Researcher: The target is an aromatic ring-opening dioxygenase, with this sequence: MEARDHKEFSLSIAFNHTIVAADDKQHSAYFLTTLFGLPDPVPAGHFLAVELGNGVTLDFAEPPPDVEYPPQHYAFLVSEEEFDEIYARILEQKIEHWADPRQSAHGINRNDGGRGTYFLDPAGHFMEIITRPYGWRP

The starting minibinder has this sequence: AREELLALLRSRGMSEEALAALEKALAEISEDDARRLLRSVRRAAPNSKTTAVRVIISYGEYRGFPEEVIERFRQDL

Backbone model:
Amino acid sequence: MEARDHKEFSLSIAFNHTIVAADDKQHSAYFLTTLFGLPDPVPAGHFLAVELGNGVTLDFAEPPPDVEYPPQHYAFLVSEEEFDEIYARILEQKIEHWADPRQSAHGINRNDGGRGTYFLDPAGHFMEIITRPYGWRP
Amino acid sequence: AREELLALLRSRGMSEEALAALEKALAEISEDDARRLLRSVRRAAPNSKTTAVRVIISYGEYRGFPEEVIERFRQDL
Repeated sequence: MEARDHKEFSLSIAFNHTIVAADDKQHSAYFLTTLFGLPDPVPAGHFLAVELGNGVTLDFAEPPPDVEYPPQHYAFLVSEEEFDEIYARILEQKIEHWADPRQSAHGINRNDGGRGTYFLDPAGHFMEIITRPYGWRP
Repeated sequence: AREELLALLRSRGMSEEALAALEKALAEISEDDARRLLRSVRRAAPNSKTTAVRVIISYGEYRGFPEEVIERFRQDL
């Protein structure tokens, strides 16, 4: 017996975009689009925009030269097929990657009934691909 | 920035052949671009030779370093 799904009725607040700091926005944006197999970044004012499959954009921006920015974490939900393709590129290009954000075990994890891995982008951000959302367990 | 980048990569164990090739390529980019690349290596590769090599390779591919420079760095992977 399936209970009624409440997600469909009320909440319309949605994450639309975020800024990703980069010392070299072209380098960081193209690193990601090439690795993910996404279309090339699109200029948007001072940003380079990378659109994800759900319509959310990553707006790559260069902070002022004297401004430091801390490493951030960006996780991407991908299909099993997309994970296979991206992971093949990670291996072919010998990109260092880890099962955990502390970089203690190389490879992939199988958390939450899926697969996941972490790698660094050219700006030092922790990027993560996962095939299941965190905490997803039927 | 160029000299700092070469010194940083040397401290990570880069071969002198790779450093010599990179030095020639760095002469063809602006000081600002070299500074950005140095910051990328510092952020993305604080302790890893392999990650530093990948940063240089991916940069060189997008910025048009001569292929022999890129190949030299691939040999260090």

All structures and binding effects discussed here are computed predictions, not laboratory measurements.

The first step is R39->A. In the binder's third helix, R39 lies against target D23, forms a salt bridge with it, and hydrogen bonds to the backbone of target P65. What would you expect this substitution to do to binding strength, if anything?

Modeller: Probably nothing: it is predicted to do about as well as the start, which remains the best design so far. A39 still touches target D23 but has neither polar interaction, which suggests that both are dispensable.

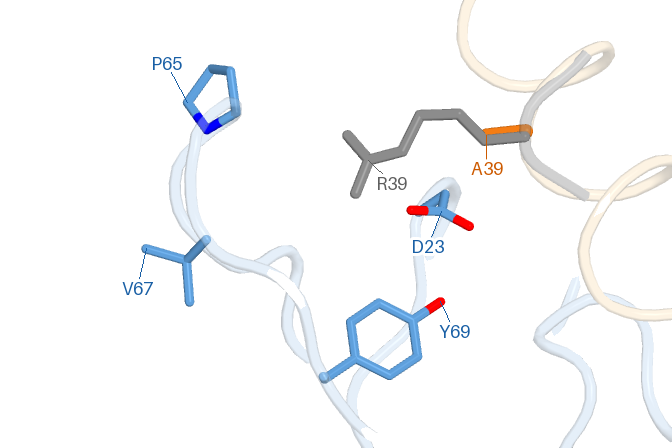
Binder substitution R39->A, with the old side chain in gray, the new one in orange, and target D23, P65, V67 and Y69 in blue. Dashes in these pictures mark polar contacts in a single prediction; the text counts only contacts that most of the models share.

Researcher: Binder A44 sits in a loop and rests against target P122. What does A44->N do to binding?

Modeller: It weakens predicted binding, so alanine stays. The variant cannot be placed on the target with confidence, leaving no contacts to explain the loss.

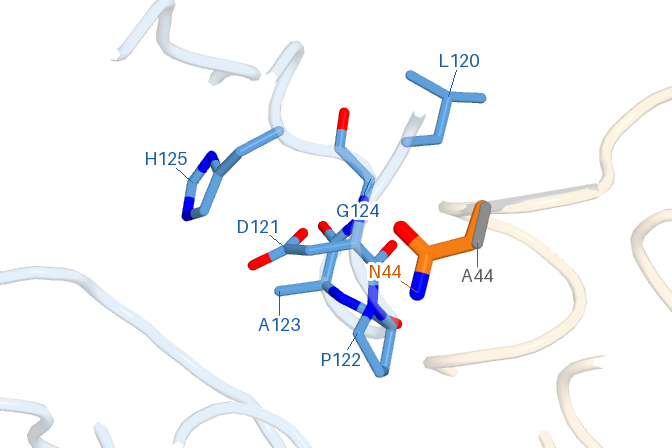
A44->N laid onto the earlier design's pose, beside target residues L120 through H125.

Researcher: Evaluate the effect on affinity of R39->E, replacing the binder arginine that reaches target D23 and P65.

Modeller: Predicted affinity falls sharply, and no reliable bound arrangement emerges. Since alanine is tolerated here, losing arginine is unlikely to be the cause. More probably, the new negative charge is repelled by target D23.

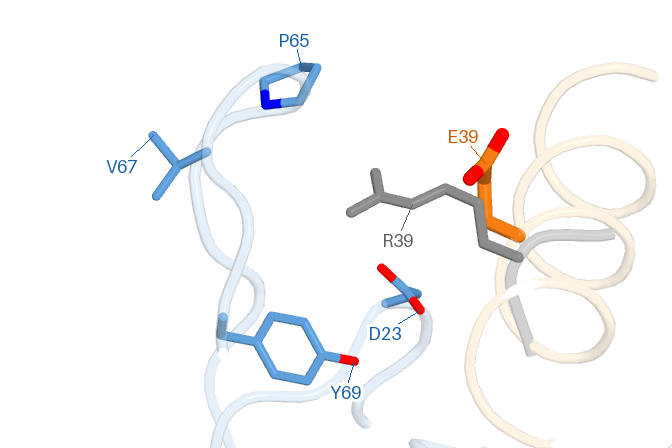
R39->E, shown with target D23, P65, V67 and Y69.

Researcher: Binder R43, also in helix 3, forms salt bridges with target D23 and E68. It hydrogen bonds to the backbone and side chain of target Y69 and lies against D23, Y69 and A123. Does R43->A tighten or loosen the modelled complex?

Modeller: It loosens the modelled complex greatly, leaving the binder's placement uncertain. Arginine probably anchors this region by combining a long reach, hydrogen bond donors and a charge that complements the acidic target loops. Alanine offers none of these.

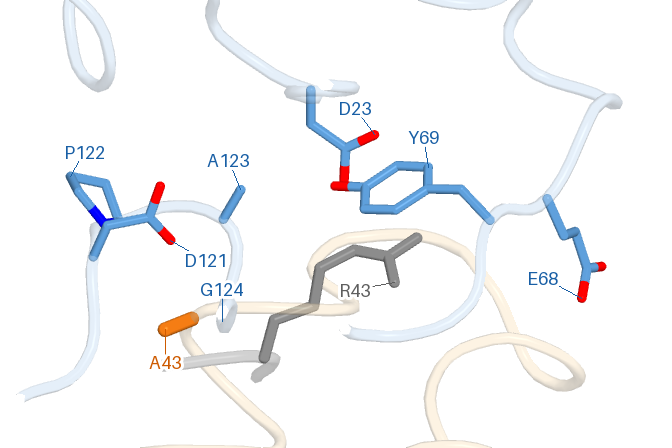
R43->A among target residues including D23, E68, Y69 and A123.

Researcher: Binder loop residue A45 makes no consistent contact with the target. What would you expect A45->P to do to binding strength?

Modeller: Probably strengthen it. The prediction improves, and this becomes the best design so far. P45 rests on target L120. Nearby, binder R43 gains a hydrogen bond to the backbone of target A123 and contact with G124, while losing its bond to the Y69 backbone. Binder A44 loses contact with target P122. Proline may help by offering leucine a nonpolar surface and by stiffening the loop.

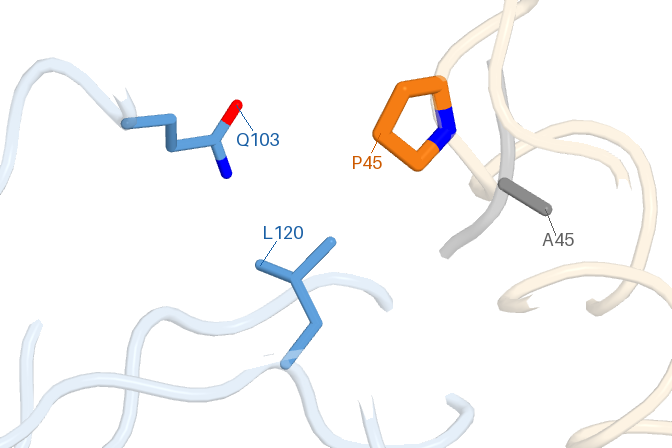
A45->P beside target Q103 and L120.

Researcher: With P45 carried forward, the next step is T51->K. Binder T51, in helix 4, hydrogen bonds to target E96. What does this do to binding?

Modeller: Binding is predicted to be much weaker, with no dependable pose. Lysine near glutamate might look attractive, but its long side chain may not fit where the compact threonine sits.

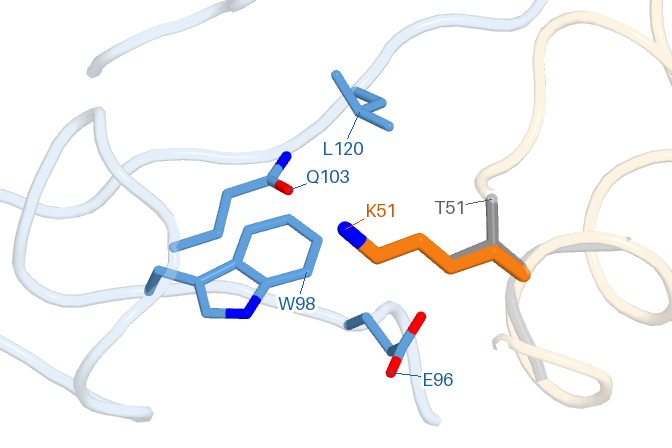
T51->K laid onto the earlier design's pose, with target E96, W98, Q103 and L120.

Researcher: Binder R54, in helix 4, hydrogen bonds to the backbone and side chain of target Q93 and lies along Q93, K94 and I95. How does R54->K affect affinity?

Modeller: Computed affinity drops steeply, and the model finds no convincing way to seat the binder. Keeping the positive charge is evidently not enough. Lysine's single amino group may be unable to reproduce the hydrogen bonding of arginine's flat, branched end.

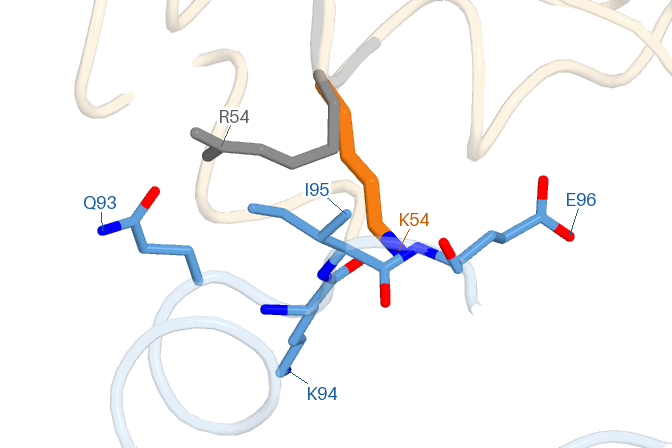
R54->K laid onto the earlier design's pose, with target Q93, K94, I95 and E96.

Researcher: Further along helix 4, binder Y62 hydrogen bonds to target Q26 and nestles against Q26, H27 and Y30. In the model, does Y62->D tighten or loosen the complex?

Modeller: The modelled complex is far looser, and its geometry is unresolved. The tyrosine ring probably supplies a broad surface for the rings on this target helix, which a small, charged aspartate cannot cover.

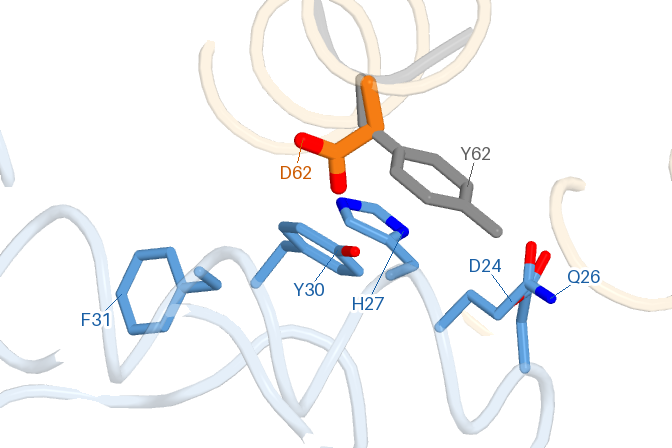
Y62->D laid onto the earlier design's pose, near target Q26, H27 and Y30.

Researcher: In the best design so far, binder loop residue A44 has no lasting target contact. What change in binding, if any, would you expect from A44->Q?

Modeller: Stronger binding is predicted, so Q44 joins P45 in the best design so far. Q44 hydrogen bonds to the backbones of target D121 and P122. Binder R43 regains its bond to the target Y69 backbone, giving up the A123 bond and G124 contact, and binder T51 now touches target E96 without a hydrogen bond. Asparagine also has an amide yet fares worse than alanine, so glutamine's extra reach may matter. However, the asparagine variant lacks P45, so length is not the only difference.

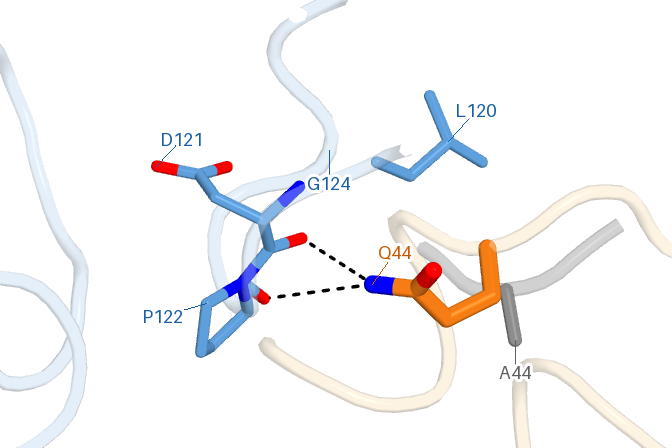
A44->Q with target L120, D121, P122 and G124.

Researcher: Binder S58, in helix 4, hydrogen bonds to target H27. What does S58->Q do to binding?

Modeller: It greatly weakens predicted binding. Q58 leans on target F31 and loses the H27 bond. Elsewhere, binder R63 gains a salt bridge with target D24, and binder T51 loses contact with target E96. The new contacts apparently cannot replace serine's short, well-placed hydrogen bond.

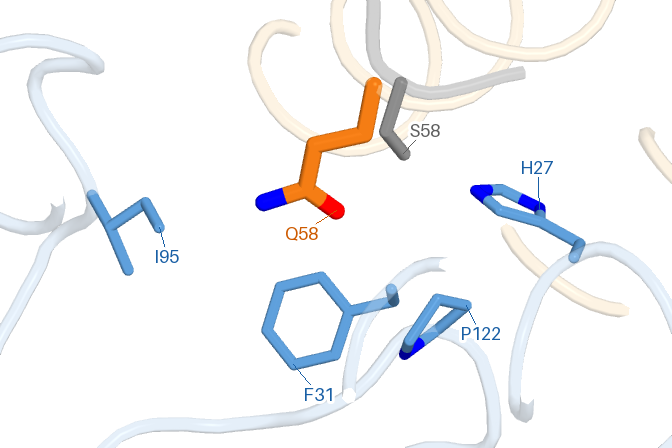
S58->Q with target H27, F31, I95 and P122.

Researcher: Evaluate the effect on affinity of Q44->Y, replacing the binder glutamine that bonds to the backbones of target D121 and P122.

Modeller: Expected affinity decreases by a wide margin, so Q44 stays. There is no trustworthy pose to inspect, but a bulky, rigid ring probably cannot meet that backbone as glutamine's amide does.

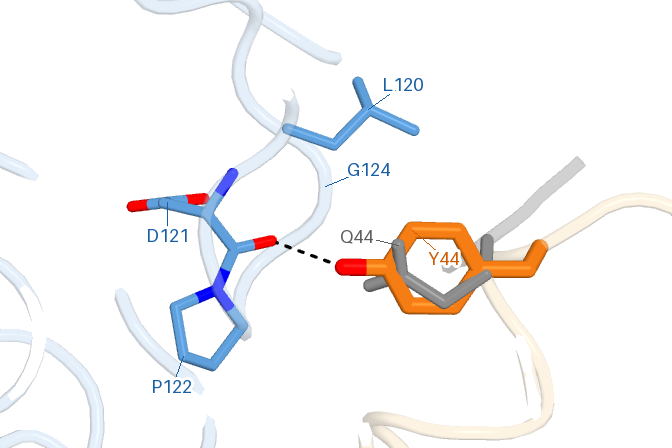
Q44->Y beside target L120, D121, P122 and G124.

Researcher: S58->D again replaces the binder serine bonded to target H27. Does the modelled complex tighten or loosen?

Modeller: It loosens a great deal in the prediction. D58 only grazes target H27 and F31, and the hydrogen bond is gone. A carboxylate is costly to remove from water, and here it seems to find no partner in return.

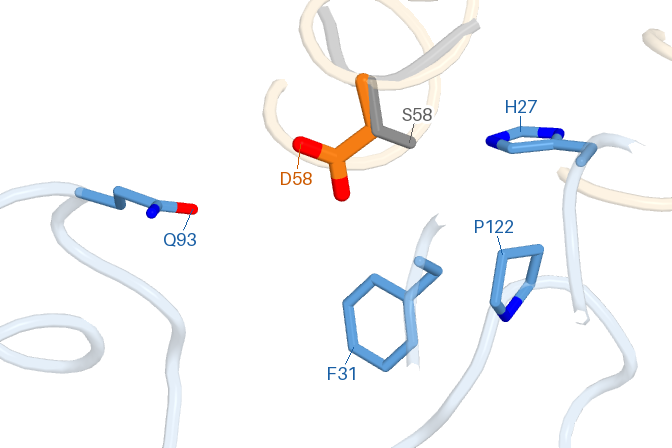
S58->D with target H27, F31, Q93 and P122.

Researcher: Binder R36, in helix 3, lies against target D23 and D24 and forms a salt bridge with target E62. What would you expect of R36->H?

Modeller: I would expect weaker binding. H36 keeps the contact with target D24 but loses D23 and the E62 salt bridge. Histidine is shorter and mostly uncharged, which likely suits this acidic patch less well.

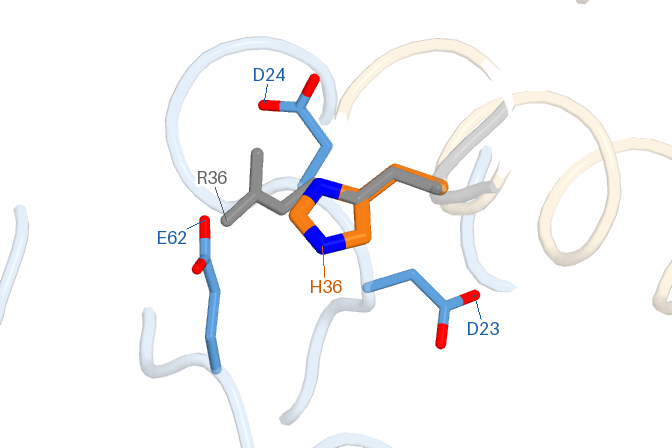
R36->H with target D23, D24 and E62.

Researcher: Binder R63, in helix 4, has no stable target contact in the best design so far. What does R63->H do to binding?

Modeller: Nothing notable; predicted binding holds steady, and R63 is kept. H63 does hydrogen bond to target D24, but that bond may do little more than replace one with water.

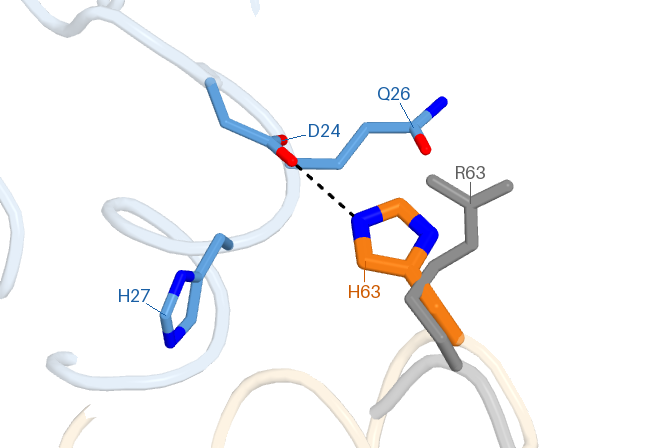
R63->H near target D24, Q26 and H27.

Researcher: Binder R54 now hydrogen bonds to the backbone of target Q93 and touches Q93 and I95. Evaluate the effect of R54->N on affinity.

Modeller: Predicted affinity increases greatly, and N54 joins Q44 and P45 in the best design so far. N54 hydrogen bonds to the backbones of target K94 and E96 and still touches I95, although binder S48 loses its bond to target E96. A short amide can both donate and accept hydrogen bonds, which probably matches this backbone better than arginine does. That also fits the poor result for lysine, which is long and can only donate.

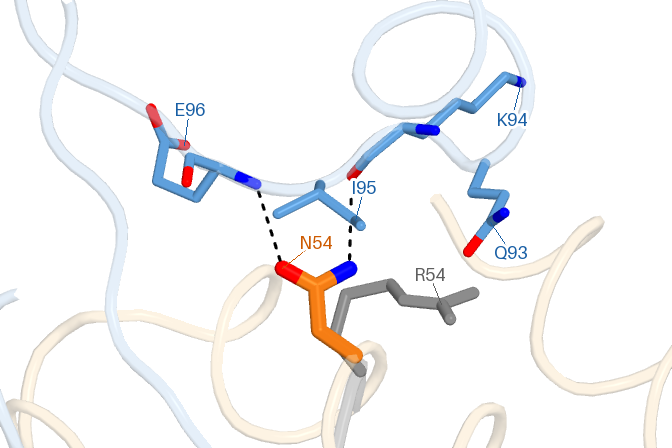
R54->N with target Q93, K94, I95 and E96.

Researcher: Binder R39 still lies against target D23, with its salt bridge and its bond to the target P65 backbone intact. Does R39->K tighten or loosen the modelled complex?

Modeller: Neither; the modelled complex is about as tight, and R39 stays. K39 keeps the contact with target D23 and the P65 bond but lacks the salt bridge, again suggesting that the bridge adds little.

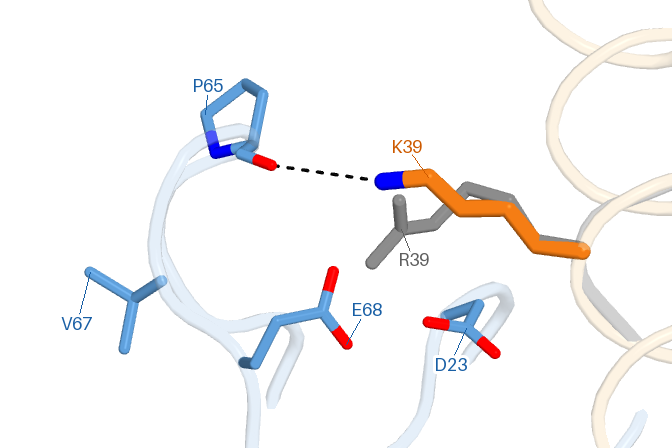
R39->K with target D23, P65, V67 and E68.

Researcher: What would you expect S58->H to do to binding, given the binder serine's hydrogen bond to target H27?

Modeller: Weaken it, according to the prediction, so serine remains. H58 settles against target F31 and I95 and hydrogen bonds to target Q93. Like glutamine and aspartate, though, it is larger than serine and loses the H27 bond, and either change could explain the setback.

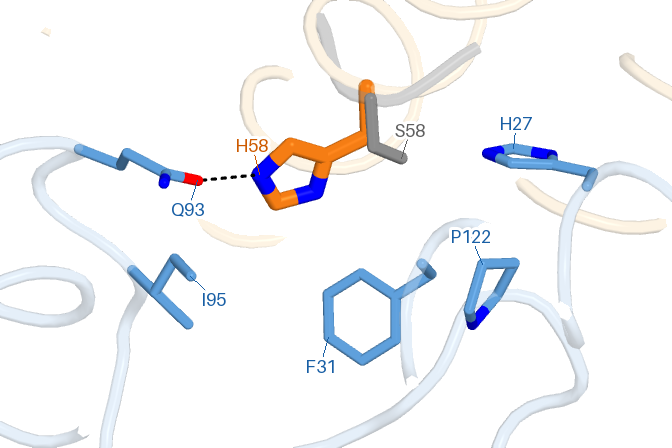
S58->H among target H27, F31, Q93, I95 and P122.

Researcher: R39->I puts a branched, nonpolar side chain where the binder arginine meets target D23 and P65. What does that do to binding?

Modeller: Predicted binding is about the same, and the substitution is not carried forward. Like alanine, I39 simply touches target D23, so this position appears to need neither a positive charge nor a hydrogen bond.

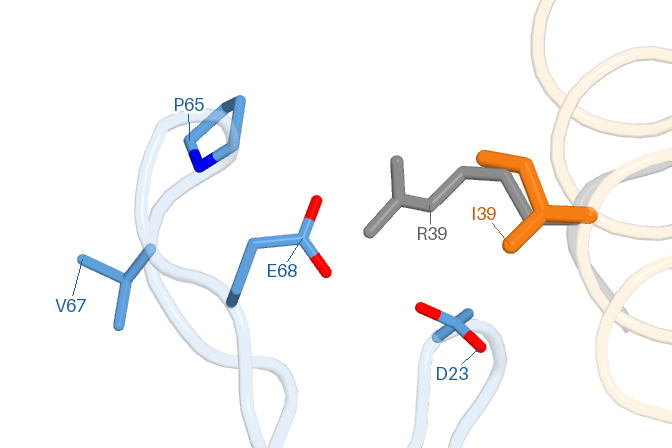
R39->I with target D23, P65, V67 and E68.

Researcher: Which design ranks best overall?

Modeller: The one combining A45->P, A44->Q and R54->N. It is predicted to bind far better than the start, and its interface is modelled with confidence. Its sequence is: AREELLALLRSRGMSEEALAALEKALAEISEDDARRLLRSVRRQPPNSKTTAVNVIISYGEYRGFPEEVIERFRQDL

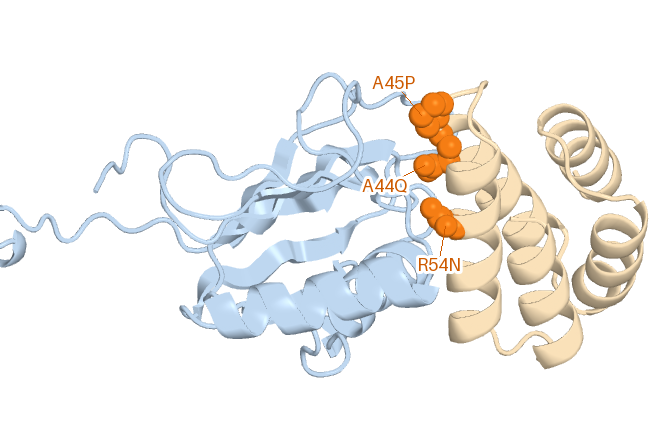
The whole final complex, with the target in pale blue, the binder in pale orange, and the changed binder side chains Q44, P45 and N54 as orange spheres.

Researcher: What does this target want from a binder?

Modeller: The predictions favor arginines at binder positions 43 and 36, facing the acidic target loops that carry D23, D24, E62 and E68. They also favor amides of suitable length against the target's loop backbone: glutamine at 44 for target D121 and P122, and asparagine at 54 for target K94 and E96. Proline at 45 adds a nonpolar contact with target L120. Along the target helix bearing Q26, H27 and Y30, they favor a small hydroxyl side chain, serine, at binder position 58 and an aromatic tyrosine at 62. At 51, compact threonine is preferred beside target E96.

Binder position 39 tolerates alanine, lysine and isoleucine, and 63 tolerates histidine, so a polar contact in the model does not always matter. The predictions argue against acidic side chains at 39, 58 and 62, lysine at 51 and 54, asparagine or tyrosine at 44, larger side chains at 58, and trading the arginines at 36 and 43 for shorter, uncharged residues.